Q: The target is a winged helix-turn-helix transcriptional regulator from Heliorestis: MIETKQQEDLSFWVELFKVLSDKSRLTILALLMNKPLCVCEIVNYLGMTQPAVSQHLRRLKAVDLVKERKEGQWVVYRAHQEKIACLQQAYGRLFQFGAKEIEKVEMLRPLSTE

The starting binder is a nanobody: QVQLVESGGGLVQSGDSLRLSCTASGRISDLSLVGWYRQAPGKRRELVADILDSGFTNYADSVKGRFTISRDNTKDTVYLQMNSLKPEDTAVYYCNARVFSLEEEYWGKGTQVTVSS

Structure prediction before any mutation:
């Protein structure tokens, strides 16, 4: 259970970092952290096609960093502020599991130094 | 071209209530999104609450449960009811309006809210 949960947490962080390892997606997220935007505004700002922007937004939504709301013919995007704050705090704890794992590394040392 | 005029700011004590008003020079129902931003000294301007033309509302986490945004189309006015005010709510509050179809954005001049401890 504990080891399985740790592996699942790392898998999520890997996916999160993959999503954030794109300049356009980082830019979109940074803009949305400041105000809600419709897809058309993001398209015009980035100078990209609407399908490309929509794909970026889908990637951000898949890791729960943005929320969308359909408003008539418009889709309004917002940053998921609560999730982002939670992730910022969790990042500070991300590597703490290594304290237990280093003990396993130390137990595997060559016996010639016992 | 839309002008936004804020009113209702002032000096109050912690725990008090205030109601801010933002009156538009045109029909407020023609605006896609109307909301309130605030800026404290030395801090970035931040979104407080907004309301879509559909009536759907959104709030910053720091004000959820204490602030309520509402719209009166007959008076072309958006209100921000601020209850249980805290010193941390001290800021200049700006009305903001967006028209998505025209990609237009309008700002009011702001109204000062000061909450003493």
């Amino acid at each position: 259970m504990i080891e399985t949960k740790q592996q699942e947490d790392l898998s999520f962080w890997v996916e999160l970092f993959k999503v954030l390892s794109d300049k356009s997606r980082l830019t979109i997220l940074a803009l949305l952290m400041n105000k809600p935007l419709c897809v058309c505004e993001i398209v015009n700002y980035l100078g990209m096609t609407q399908p490309a922007v929509s794909q970026h937004l889908r990637r951000l939504k898949a890791v729960d960093l943005v929320k969308e709301r359909k408003e008539g013919q418009w889709v309004v995007y917002r940053a998921h502020q609560e999730k982002i704050a939670c992730l910022q705090q969790a990042y500070g704890r991300l590597f703490q599991f290594g304290a237990k794992e280093i003990e396993k590394v130390e137990m595997l040392r060559p016996l010639s130094t016992e | 071209q839309v002008q936004l005029v804020e009113s209702g700011g002032g000096l109050v004590q912690s725990g008090d209530s205030l109601r801010l008003s933002c009156t538009a020079s045109g029909r407020i129902s023609d605006l896609s999104l109307v909301g309130w931003y605030r800026q404290a000294p030395g801090k970035r301007r931040e979104l407080v609450a907004d309301i879509l033309d559909s009536g759907f509302t959104n709030y910053a986490d720091s004000v959820k449960g204490r602030f309520t945004i509402s719209r009166d189309n007959t008076k072309d006015t958006v209100y921000l009811q601020m209850n249980s005010l805290k010193p941390e709510d001290t800021a200049v509050y700006y009305c903001n309006a967006r028209v998505f179809s025209l990609e237009e954005e309008y700002w009011g001049k702001g109204t000062q809210v000061t909450v003493s401890s």

Where do they meet?

A: The site spans the target's loop residues Lys35 to Cys38, helix residues Asn34, Cys40, Glu41, Asn44 and Glu82, and strand residues Arg69, Glu71, Trp74, Val76 and Arg78. Numbering is sequential along each chain, not by an antibody scheme. All structures and outcomes here are computed predictions, not laboratory measurements. Each trial mutates the template, meaning the best binder so far.

Q: What does Phe56Pro, in CDR2, do?

A: It ranks far lower. Phe56 lies against the target's Arg69, and with proline no reliable binding arrangement is predicted. Losing the flat ring and constraining the backbone may both matter.

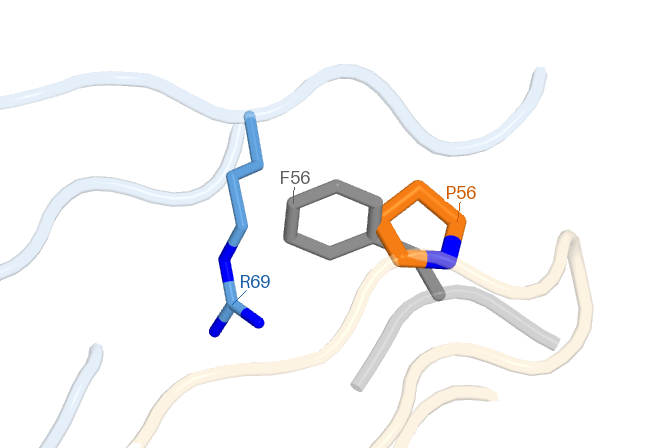
Phe56Pro near the target's Arg69, with the old side chain gray, the new one orange and target residues blue. Throughout, dashed lines are the polar contacts of just the one model drawn; the description keeps to bonds found in a majority of the models.

Q: And Leu33Ile in CDR1 with Asp50Ala in CDR2?

A: The pair ranks far lower. Leu33 rests on the target's Pro36 and Asp50 forms a salt bridge with its Arg78, while the variant has no dependable placement. Alanine cannot keep that bridge, but isoleucine's different branching could also contribute.

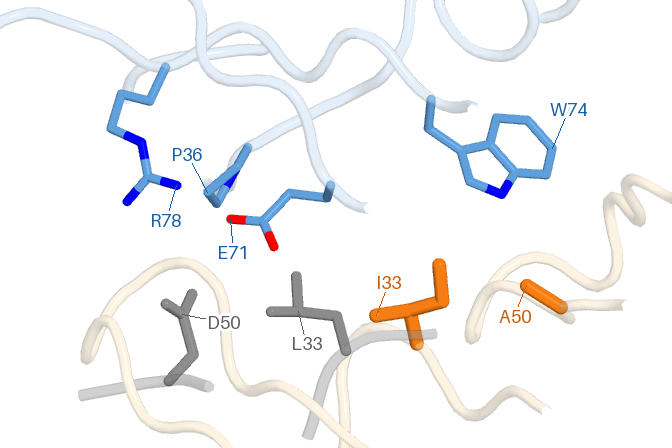
Leu33Ile and Asp50Ala with the target's Pro36, Glu71, Trp74 and Arg78.

Q: How does Ser32Asn, in CDR1, fare?

A: It ranks higher and becomes the template. Serine has no consistent target contact, whereas asparagine grazes the target's Trp74. The binder's Glu103 gains packing against target Asn44, but Ser54 loses its backbone hydrogen bond to target Glu71, and Lys64 its salt bridge to target Glu82. These mixed changes leave the gain unexplained.

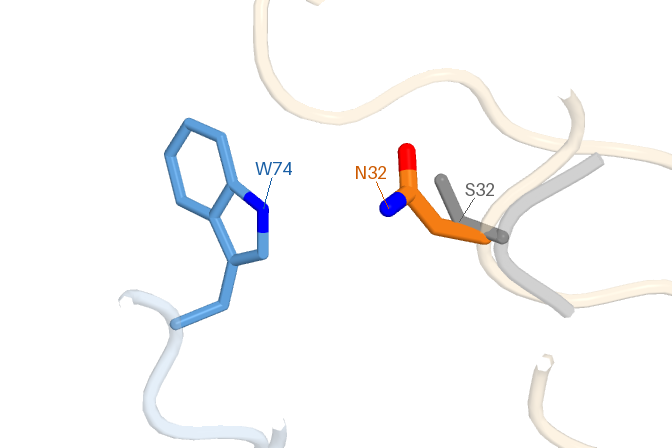
Ser32Asn beside the target's Trp74.

Q: What about Arg98Met, in CDR3?

A: The ranking falls far lower. Although close to the target's positive Lys35, Arg98 forms a salt bridge with its Glu41 and a hydrogen bond to its Pro36 backbone. Methionine offers neither, and the binder docks differently, with Met98 against the target's Arg58 and Arg59. Arginine probably anchors the original orientation.

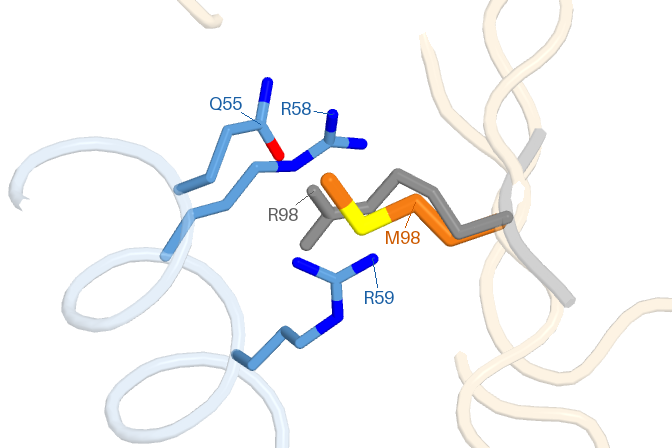
Arg98Met with the target's Gln55, Arg58 and Arg59, the template overlaid on the variant's pose.

Q: Ser54Tyr, Phe56Glu and Asn58Gly, all in CDR2?

A: Together they rank far lower. In the template these positions hydrogen-bond to the target's Glu71 and pack against its Arg69 and Arg78, respectively. The variant finds no convincing fit, even though glutamate could in principle pair with Arg69.

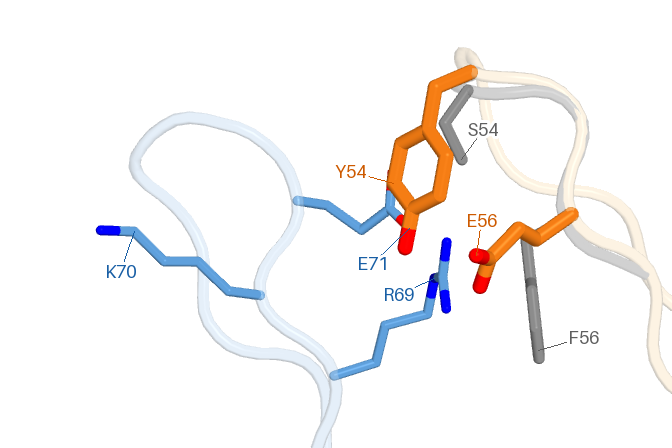
Ser54Tyr and Phe56Glu overlaid on the template's pose, near the target's Arg69, Lys70 and Glu71.

Q: What happens with Leu52Gln, in CDR2?

A: This ranks far lower. Leucine presses against the target's Glu71, and with glutamine the complex is uncertain. The position seems to need a nonpolar surface despite its charged neighbor.

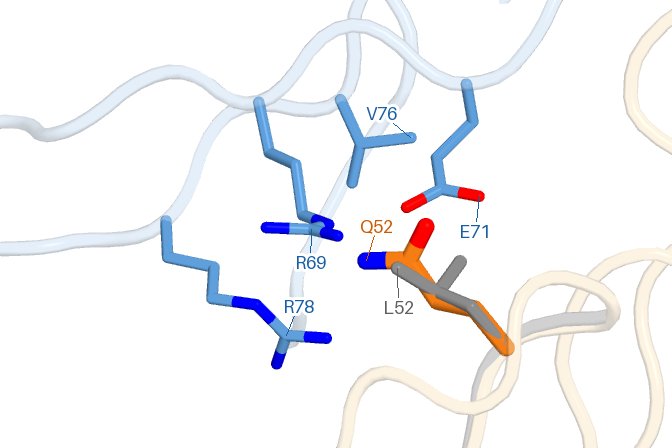
Leu52Gln overlaid on the template's pose, among the target's Arg69, Glu71, Val76 and Arg78.

Q: And Leu52Phe with Ser101Lys in CDR3?

A: The pair ranks higher, and both carry forward. Phenylalanine keeps the contact with target Glu71 and also reaches Val76, plausibly filling more hydrophobic space. Lysine lies against target Trp74, as serine does. The binder's Asp53 now sits near the like-charged Glu71. Neither mutation can be credited alone.

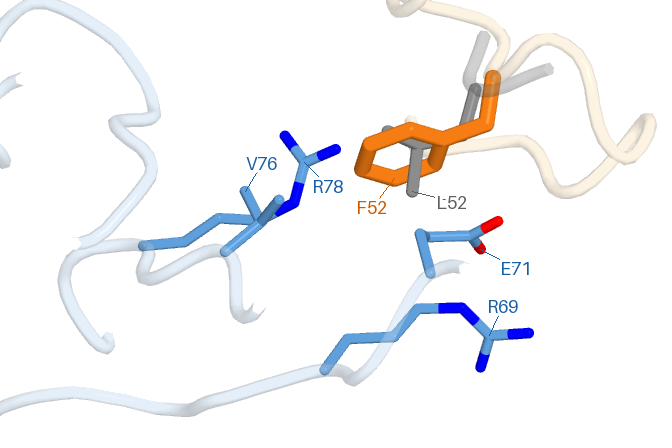
Leu52Phe among the target's Arg69, Glu71, Val76 and Arg78.

Q: How about Glu104Leu, in CDR3?

A: It ranks far lower. Neither side chain makes a lasting target contact, yet the binder sits differently. Contacts at this position do not explain the drop.

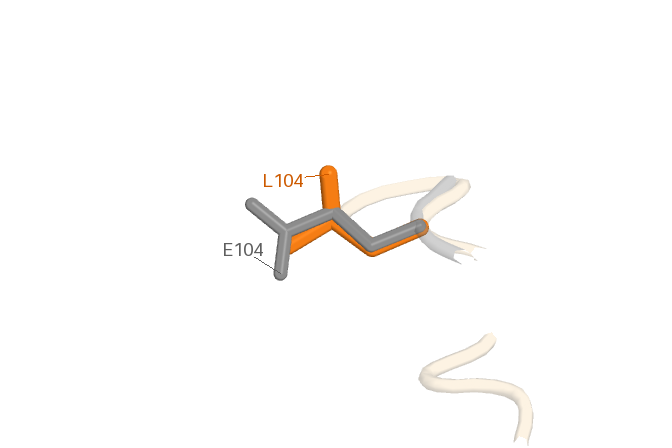
Glu104Leu, with the template overlaid on the variant's pose and no target residue near enough to draw.

Q: What if Glu104Leu comes with Asp53Ser in CDR2 and Glu103Gln in CDR3?

A: This combination ranks higher, and all three join the template. Serine removes the negative charge near target Glu71. Gln103 keeps the hydrogen bond and packing with target Asn44, and adds packing against Glu41 and a hydrogen bond to the Cys40 backbone. Neutral side chains may suit these acidic surroundings better. Leu104 still makes no steady contact, and its effect appears to depend on the accompanying mutations.

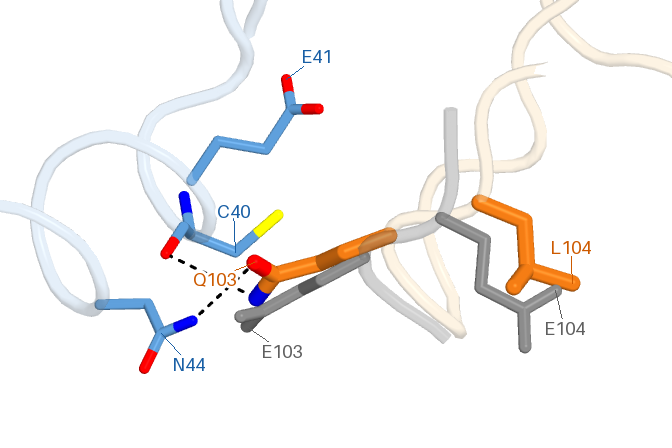
Glu103Gln and Glu104Leu with the target's Cys40, Glu41 and Asn44.

Q: Ser54Gly, Lys101Ser and Gln103Glu?

A: They rank far lower, with no trustworthy complex. Glycine removes the hydroxyl that bonds to target Glu71, serine shortens the side chain on target Trp74, and glutamate restores a negative charge near target Glu41. Ser101 and Glu103 both occur in earlier templates, so neither rules out docking in itself.

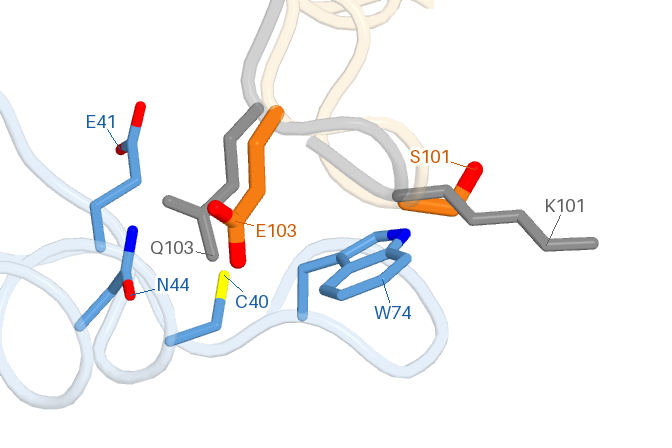
Gln103Glu and Lys101Ser overlaid on the template's pose, with the target's Cys40, Glu41, Asn44 and Trp74.

Q: What comes of Phe56Thr, Asn58Trp and Arg98Ile?

A: The variant ranks far lower. Thr56 keeps the packing on target Arg69 and hydrogen-bonds to it and Glu71. Trp58 reaches target Gln81 as well as Arg78, and the binder's Leu47 meets target Pro36. Ile98, however, only brushes the target's Lys35 and Glu41. The added contacts may not repay the loss of arginine's salt bridge and hydrogen bond.

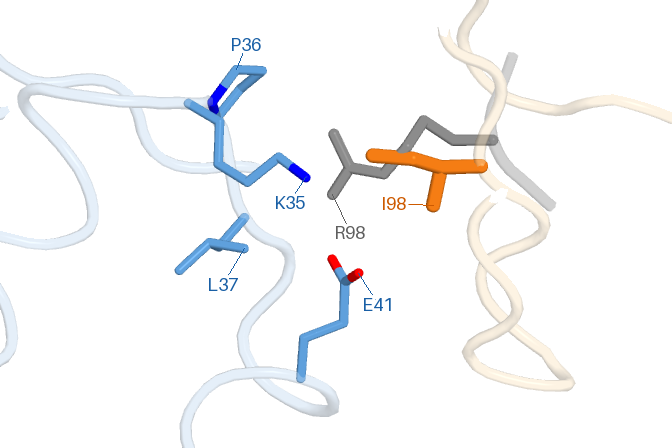
Arg98Ile with the target's Lys35, Pro36, Leu37 and Glu41.

Q: And Asn58Gln, Arg98Asn and Lys101Leu?

A: These rank far lower, and no clear docking emerges. The template's contacts with target Arg78, Glu41, Pro36 and Trp74 are all at stake. Asn98 is polar but lacks arginine's reach and charge, a plausible cause that this trial does not isolate.

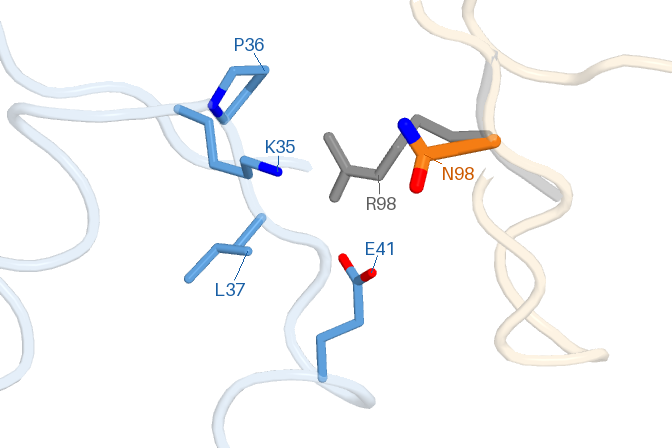
Arg98Asn overlaid on the template's pose, near the target's Lys35, Pro36, Leu37 and Glu41.

Q: Phe56Asp and Arg98Ile, with Phe100Val in CDR3?

A: Far lower is where this set ranks, and its placement is unresolved. It gives up Arg98's polar bonds, the ring against target Arg69, and the ring against target Cys38, Trp74 and Val76. Valine probably covers less of that hydrophobic patch.

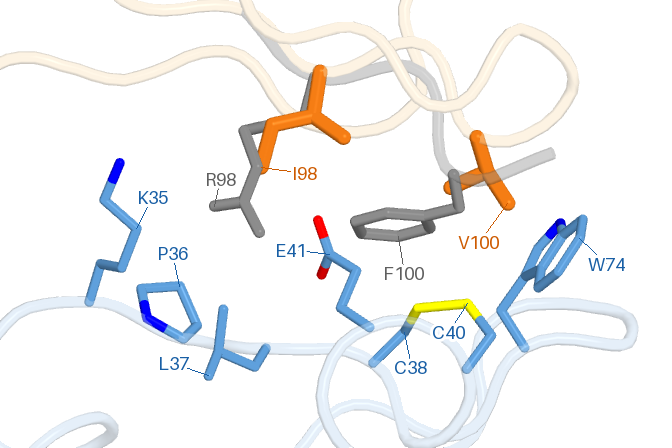
Phe100Val and Arg98Ile overlaid on the template's pose, with the target's Lys35 to Cys38, Cys40, Glu41 and Trp74.

Q: How do Phe52Lys, Asn58Tyr and Gln103Arg do?

A: They rank far lower, without a credible arrangement. Lysine puts a charge where Phe52 meets target Val76, tyrosine adds bulk beside target Arg78, and arginine replaces the amide bonded to target Cys40 and Asn44. Offering positive partners for the target's Glu71 and Glu41 is not enough here.

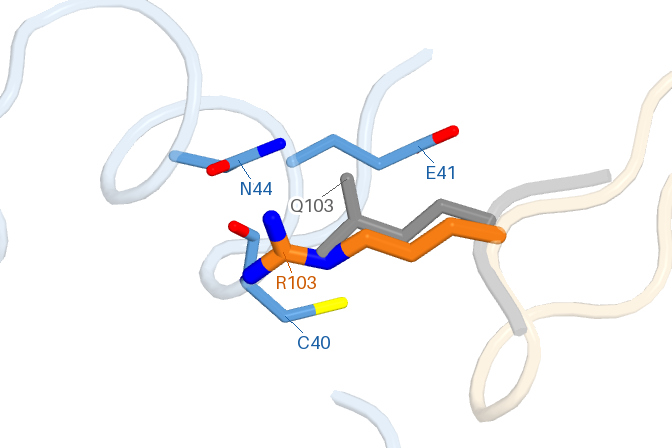
Gln103Arg overlaid on the template's pose, beside the target's Cys40, Glu41 and Asn44.

Q: What about Phe52Leu, Ser54Asp and Phe56Leu?

A: They rank lower, though less drastically. Leu52 keeps target Glu71 but loses Val76, and Leu56 still meets target Arg69. Asp54 loses serine's hydrogen bond and only skims the target's Lys70 and Glu71, while the binder's Ser53 now bonds to Glu71. Reduced packing and an acid near Glu71 could both contribute.

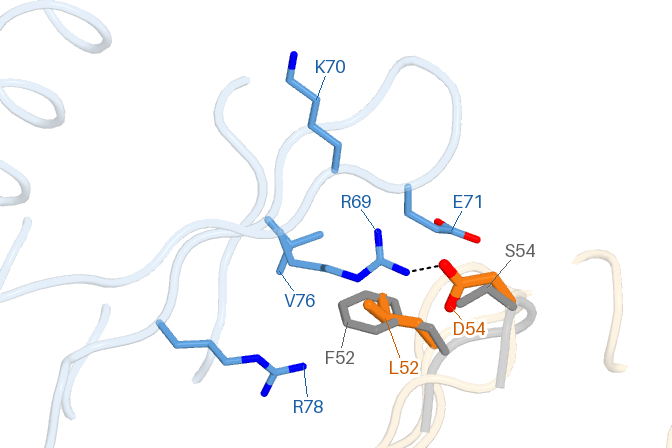
Phe52Leu and Ser54Asp with the target's Arg69, Lys70, Glu71, Val76 and Arg78.

Q: And Phe100Trp?

A: That ranks far lower. Phenylalanine nestles against the target's Cys38, Trp74 and Val76, whereas tryptophan yields no well-defined complex. The larger ring may simply not fit.

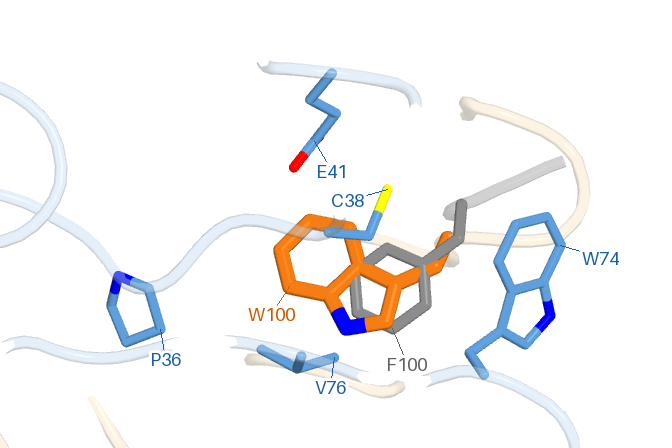
Phe100Trp with the target's Pro36, Cys38, Glu41, Trp74 and Val76.

Q: Which design is best overall?

A: The one carrying Ser32Asn, Leu52Phe, Asp53Ser, Ser101Lys, Glu103Gln and Glu104Leu. It ranks far higher than the start, and its interface is predicted with confidence: QVQLVESGGGLVQSGDSLRLSCTASGRISDLNLVGWYRQAPGKRRELVADIFSSGFTNYADSVKGRFTISRDNTKDTVYLQMNSLKPEDTAVYYCNARVFKLQLEYWGKGTQVTVSS

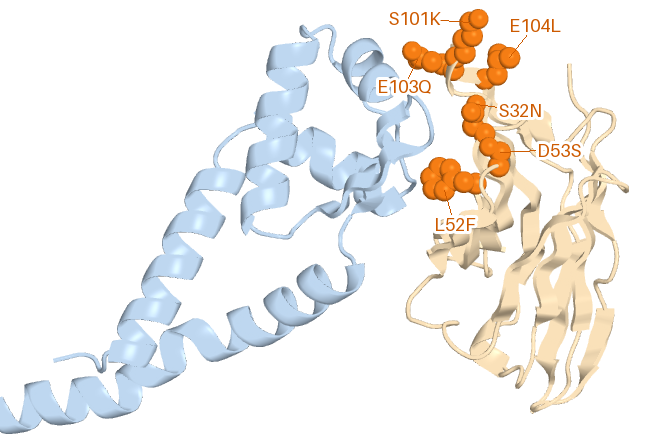
The final complex, with the target pale blue, the binder pale orange and side chains that differ from the start as orange spheres.

Q: What does this target want from a binder?

A: The predictions favor arginine at binder position 98, reaching the target's Glu41 and Pro36 backbone, and phenylalanine at 100 on its Cys38, Trp74 and Val76. They also favor phenylalanine at 56 against target Arg69 and a hydrophobic residue at 52. Asn32 helps, for unclear reasons.

Support for Phe52, Lys101 on target Trp74, neutral Ser53 and Gln103, Ser54 bonded to target Glu71, and Asp50 paired with target Arg78 comes from combined mutations. The binder's Leu33 and Asn58 pack against the target's Pro36 and Arg78. Its Tyr37 and Glu105 on target Lys35, and its Arg44 bonded to target Asn34, also line the interface but are untested.

The predictions disfavor replacing Arg98, a polar residue at 52, proline at 56, tryptophan at 100, Glu104Leu on its own, and probably added negative charge near the target's Glu41 or Glu71.